Engineer: Our target is a bacterial protein with a polymerase beta nucleotidyltransferase domain, and the binder is a nanobody.

Target sequence: MLSDALQFSNELRNQISEALKPLHPDKVIIFGSHAWGQPTEDSDIDLYVVTQDDFVPSTWRQKRDIVRRISNQILDLRTRYPIDLLVHTRPMHREFIERRSSFARQIMSEGTRLL

Starting nanobody: EVQLVESGGGVVQPGGSLRLSCAASGFTLSSYAMYWYRQAAGIERELIASIKRTGKTFYVKSVKGRFTISRDNSENTMYLQMNSLRAEDTGLYYCAKQLEDDPYTSYPPDLSDLYWGQGTLVTVSS

What is the site like?

Analyst: It includes the target's acidic Asp44, Asp46 and Asp84, its aromatic Phe31, Trp36 and Phe103, and a helix bearing Trp60 and Lys63. Numbering is sequential along each chain, with no antibody scheme. All structures and outcomes here are computed predictions, not measurements.

Engineer: We begin with valine in place of the binder's Tyr104 and serine in place of Asp110, both in CDR3. Is that a stronger or a weaker candidate?

Analyst: Weaker, by prediction. In the starting design, our parent, Tyr104 rests against the target's Arg68 and Ser71, and Asp110 forms a salt bridge with target Lys63. The variant cannot be placed reliably, so either loss might matter.

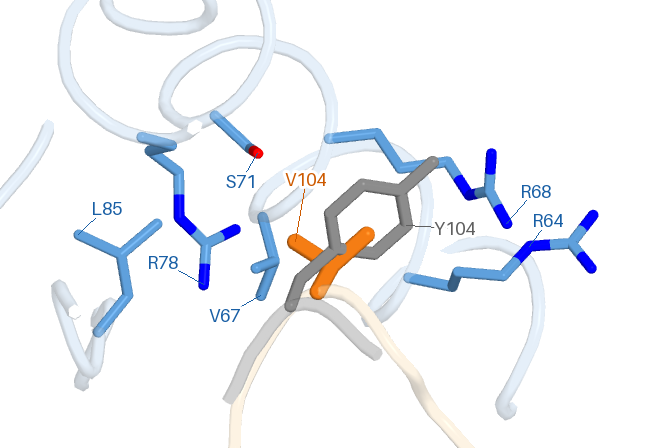
Valine (orange) in place of binder Tyr104 (gray), with target residues including Arg68 and Ser71 in blue. Only one of the repeated predictions is pictured each time, with dashes for its possible hydrogen bonds; some don't hold up in repeat predictions, and the text doesn't count them.

Engineer: Is binding better with isoleucine in place of Lys52 and tyrosine in place of Phe58, in CDR2?

Analyst: No, it is predicted to be far worse. The parent's Lys52 pairs with target Asp44, Asp46 and Asp84, while Phe58 lies against target Trp36 and Phe103. No dependable complex emerges. Taking a positive charge from that acidic cluster is a plausible cause, though the added hydroxyl may contribute.

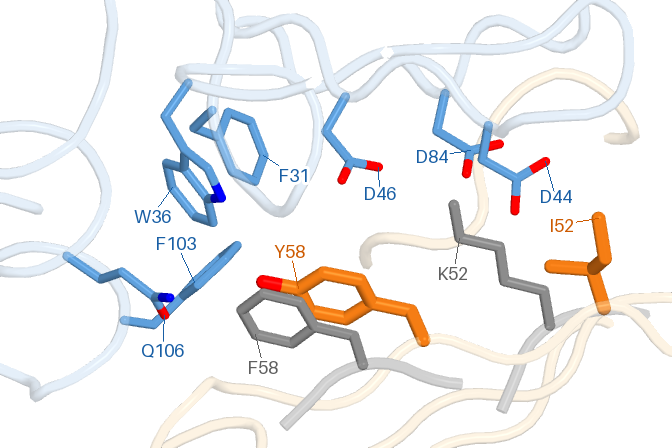
Isoleucine in place of Lys52 and tyrosine in place of Phe58, with target Trp36, Asp44, Asp46, Asp84 and Phe103.

Engineer: With alanine in place of both Tyr107 and Pro109 in CDR3, would the binder lose grip?

Analyst: No, its modelled grip stays about the same, and the parent stays. Tyr107 touches the target's Phe31, Asp46, Asp84, Leu86 and Phe103 and hydrogen-bonds to Asp46; alanine keeps only Phe103. Position 109 retains its backbone hydrogen bond to target His88. Binder Ser106 gains hydrogen bonds to the target's Leu85 backbone, which may compensate.

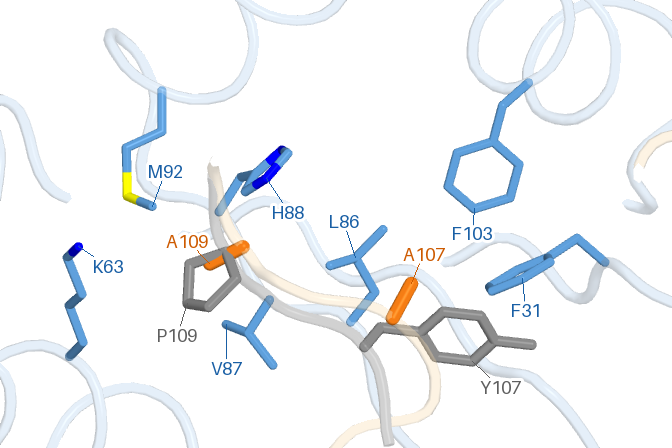
Alanine in place of Tyr107 and Pro109, with target Phe31, Leu86, His88 and Phe103.

Engineer: Do proline in place of Ala33 in CDR1 and phenylalanine in place of Asp102 in CDR3 make a stronger or a weaker candidate?

Analyst: Stronger, the prediction suggests, and this becomes the parent. Position 33 has no lasting target contact either way. Asp102 touches target Trp60, whereas phenylalanine lies against both Trp60 and Lys63. A ring probably suits the indole and lysine's hydrocarbon stem, but proline could also help by shaping its loop.

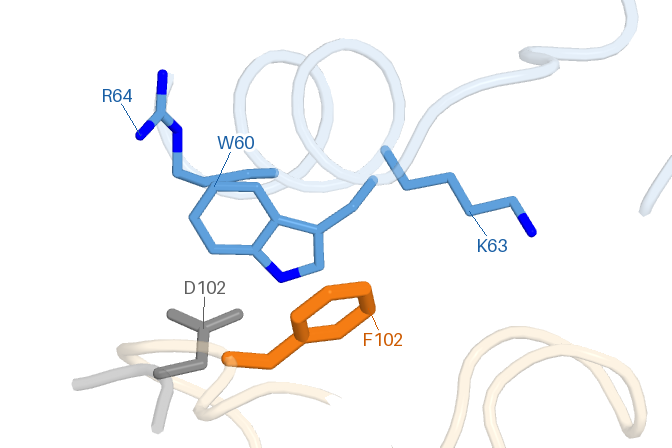
Phenylalanine in place of Asp102, with target Trp60, Lys63 and Arg64.

Engineer: Does binding improve with asparagine in place of Lys56 in CDR2 and serine in place of Pro108 in CDR3?

Analyst: No, it is computed to be worse. Asparagine keeps the hydrogen bond to the target's Asp42 backbone but trades a salt bridge with Asp44 for a hydrogen bond. Pro108 grazes target Leu86, and serine makes no consistent contact. Lost charge or a looser loop could be responsible.

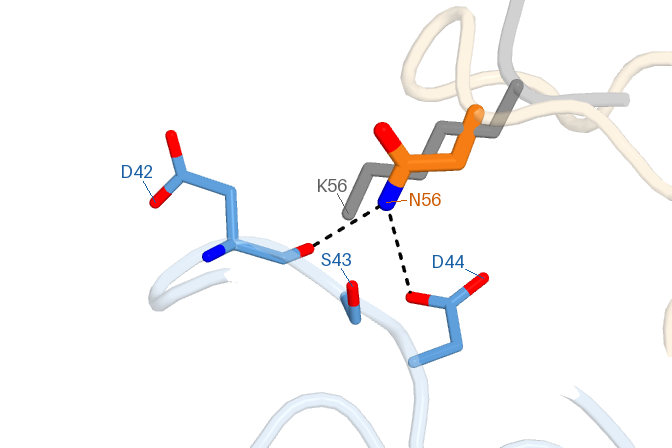
Asparagine in place of Lys56, with target Asp42, Ser43 and Asp44.

Engineer: Would leucine in place of Asp101 and tyrosine in place of Thr105, in CDR3, cost grip?

Analyst: Yes, the expected grip loosens. Position 101 only brushes target Trp60 in either form. Thr105 hydrogen-bonds to the target's Leu85 backbone, while tyrosine leans on Val67 instead. Binder Ser106 also loses its backbone bond to target Asp84, and binder Phe102 leaves Trp60, so the larger ring may displace the loop.

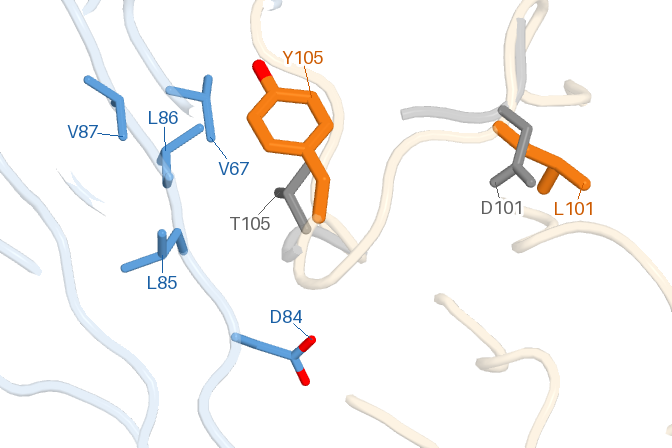
Leucine in place of Asp101 and tyrosine in place of Thr105, with target Val67, Asp84 and Leu85.

Engineer: Stronger or weaker with valine in place of Pro109 and proline in place of Asp110, in CDR3?

Analyst: Far weaker, as modelled. The parent's Pro109 backbone bonds to target His88, and Asp110 only skims target Lys63. The variant's placement is too uncertain for contacts to explain the result, though moving a proline could distort the loop.

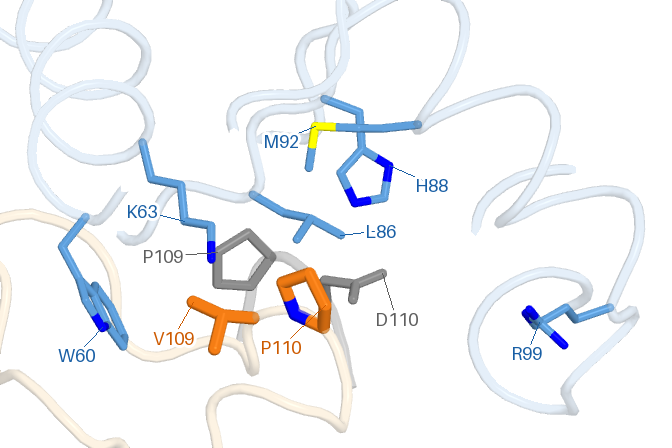
Valine in place of Pro109 and proline in place of Asp110, with target Lys63 and His88.

Engineer: Is binding better with tyrosine in place of Asp101 and valine in place of Pro109, in CDR3?

Analyst: Yes, it is predicted to be far better, giving a new parent. The contacts don't explain why: position 101 still brushes target Trp60, position 109 keeps its backbone bond to target His88, and binder Tyr107 loses contact with target Leu86. Valine is evidently acceptable here, which casts suspicion on the previous round's Pro110.

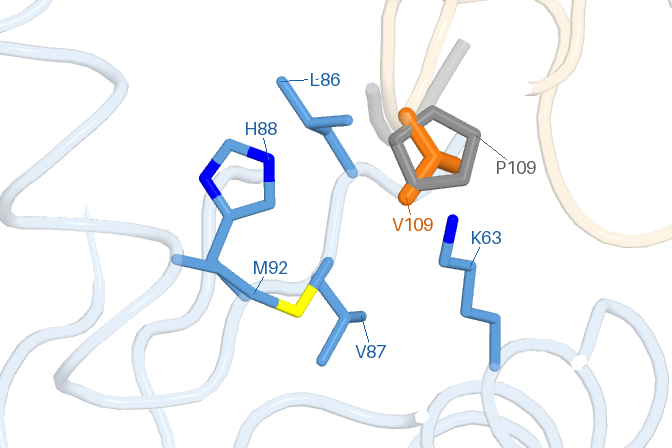
Valine in place of Pro109, with target Lys63, Leu86 and His88.

Engineer: Would the binder lose grip with tyrosine in place of its Lys52 and phenylalanine in place of its Tyr107?

Analyst: Yes, its computed grip loosens greatly. Lysine's salt bridges to the acidic cluster give way to a glancing contact with target Asp84. Phe107 preserves the ring packing but cannot hydrogen-bond to target Asp46. Since an earlier variant tolerates alanine at 107, the lost lysine is the likelier cause.

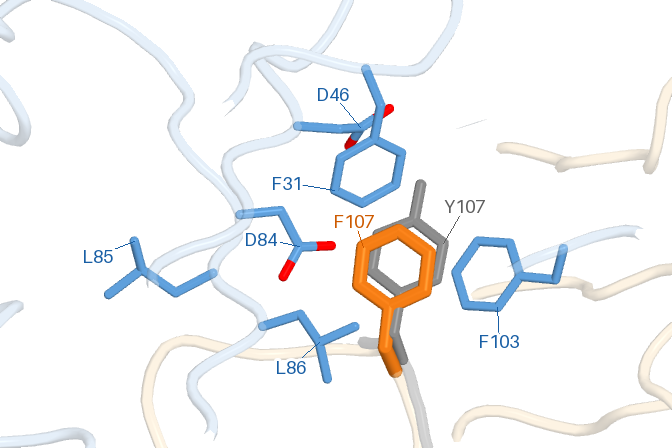
Phenylalanine in place of Tyr107, with target Phe31, Asp46, Asp84 and Phe103.

Engineer: What about leucine in place of Phe102 and histidine in place of Pro108, in CDR3: stronger or weaker?

Analyst: Much weaker, by prediction. Leucine keeps phenylalanine's contacts with target Trp60, Arg64 and Val67 but misses Lys63. Where proline grazes target Leu86, histidine presses against Phe31 and Phe103. Binder Tyr104 also loses its hydrogen bond to target Arg68. The missing aromatic ring or a rearranged loop may outweigh the new packing.

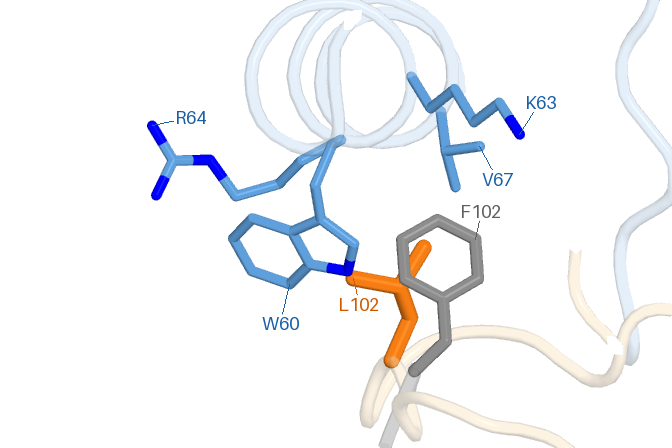
Leucine in place of Phe102, with target Trp60, Lys63, Arg64 and Val67.

Engineer: With proline in place of Gln98 and serine in place of Asp110, in CDR3, is binding better or not?

Analyst: Better, as modelled, and this becomes the parent. Gln98's faint contact with target Trp60 and Asp110's salt bridge to target Lys63 both disappear, while binder Tyr104 shifts from the target's Val67 and Arg68 to Arg78. Those contacts offer no clear explanation; proline may steady the loop. Serine's acceptance here suggests Val104 is the trouble in the first round, although the parents differ.

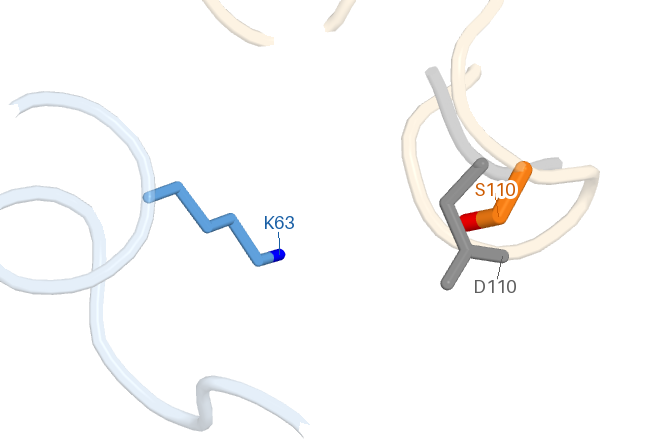
Serine in place of Asp110, with target Lys63.

Engineer: Would asparagine in place of Ser106 and glutamate in place of Tyr107, in CDR3, loosen the grip?

Analyst: Yes, the predicted loss is large. The parent's Ser106 hydrogen-bonds to target Asp84 through both backbone and side chain, and Tyr107 sits against target Asp46 and Asp84. There is no trustworthy structure for the variant, but those acids would plausibly repel glutamate.

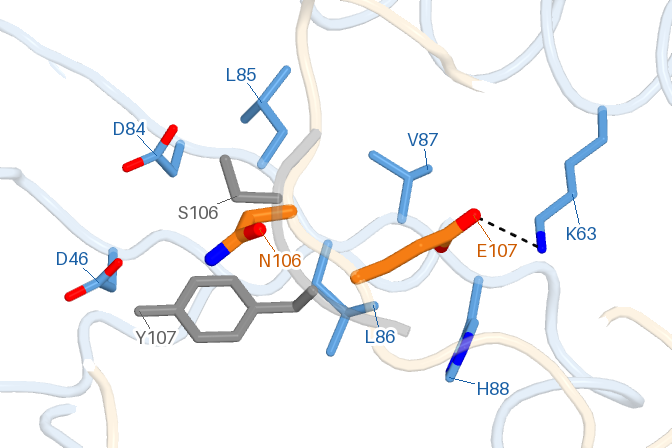
Asparagine in place of Ser106 and glutamate in place of Tyr107, with target Asp46, Asp84 and Leu85.

Engineer: Is the candidate stronger or weaker with lysine in place of Tyr107 and glutamate in place of Asp113, in CDR3?

Analyst: Far weaker, the prediction says. Lys107 replaces tyrosine's hydrogen bond with salt bridges to target Asp46 and Asp84, but binder Lys52 loses its own to both, suggesting that the lysines compete. Glu113 keeps aspartate's bridge to target Lys63, while resting on that residue instead of Trp60.

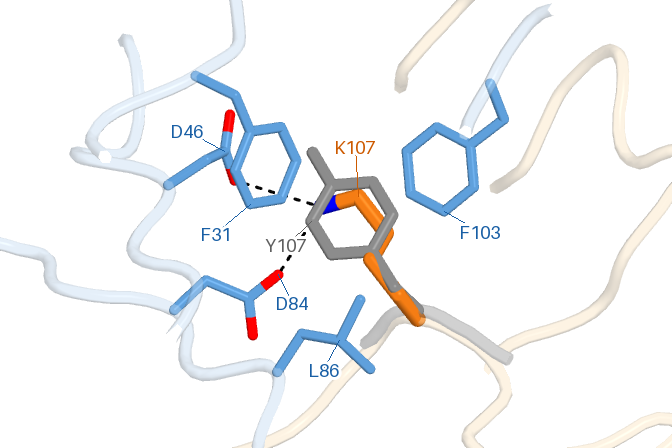
Lysine in place of Tyr107, with target Phe31, Asp46, Asp84 and Phe103.

Engineer: Does binding improve with glutamate in place of the binder's Lys52 and phenylalanine in place of its Tyr107?

Analyst: No, it is computed to be far worse. Lysine's salt bridges vanish, and glutamate puts negative charge beside target Asp44 and Asp84. Phe107 again keeps the packing without the hydrogen bond. Repulsion probably matters, though the missing hydroxyl is never tested alone.

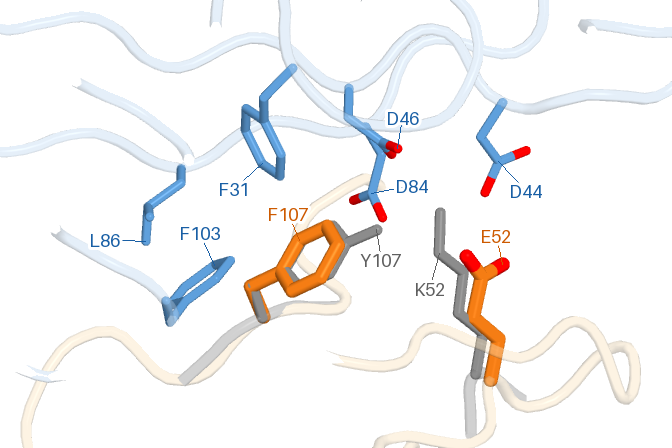
Glutamate in place of Lys52 and phenylalanine in place of Tyr107, with target Asp44, Asp46 and Asp84.

Engineer: Would grip suffer with glutamine in place of Phe102 and histidine in place of Val109, in CDR3?

Analyst: Yes, it is expected to loosen. Glutamine only skims target Trp60, Lys63 and Arg64, where phenylalanine nestles. Histidine meets target Lys63 and Met92 but lacks valine's backbone bond to His88. Either mutation could account for the decline.

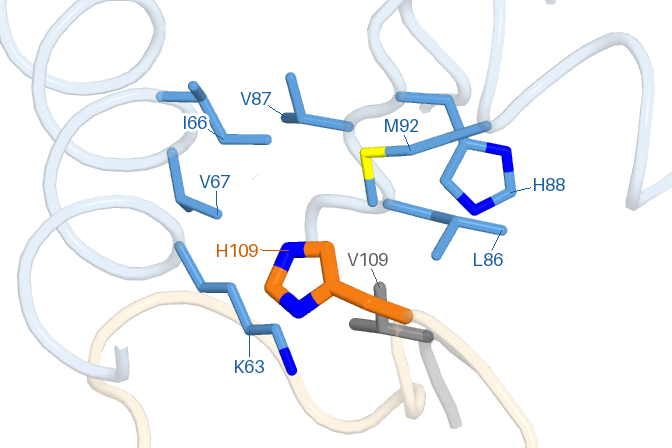
Histidine in place of Val109, with target Lys63, His88 and Met92.

Engineer: Which design is best overall?

Analyst: The current parent, predicted to be far better than the start. It carries Pro33, Pro98, Tyr101, Phe102, Val109 and Ser110.

Its sequence: EVQLVESGGGVVQPGGSLRLSCAASGFTLSSYPMYWYRQAAGIERELIASIKRTGKTFYVKSVKGRFTISRDNSENTMYLQMNSLRAEDTGLYYCAKPLEYFPYTSYPVSLSDLYWGQGTLVTVSS

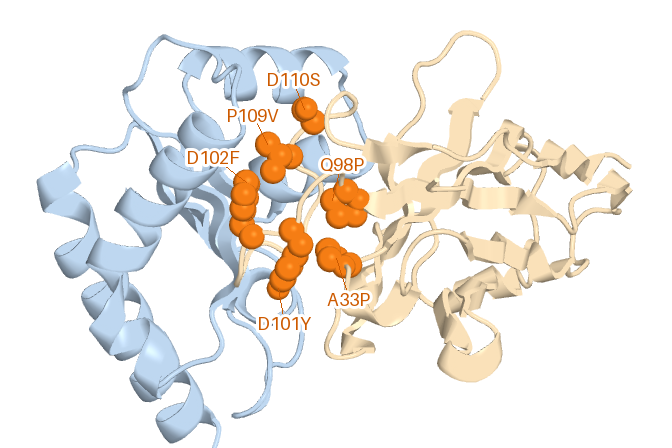
The final complex, with the target pale blue, the binder pale orange and side chains that differ from the start as orange spheres.

Engineer: So what does this target want from a binder?

Analyst: The mutations come in pairs, so individual preferences are inferences. The predictions favor positive side chains at binder positions 52 and 56, facing the target's aspartates, and an aromatic ring at 102 against the target's Trp60 helix. They favor small hydroxyl-bearing residues at 105 and 106 beside the target's Asp84 strand, probably tyrosine at 104, and a residue at 109, such as valine, that keeps the backbone bond to target His88. Binder Phe58 and Tyr107 cover the aromatic patch around target Phe103, although one variant manages without the ring at 107.

The predictions disfavor removing or reversing the binder's charge at 52, putting either charge at 107, replacing Pro108, or introducing proline at 110. Extra contacts alone are a poor guide here, and the shape of CDR3 may matter as much as what its side chains touch.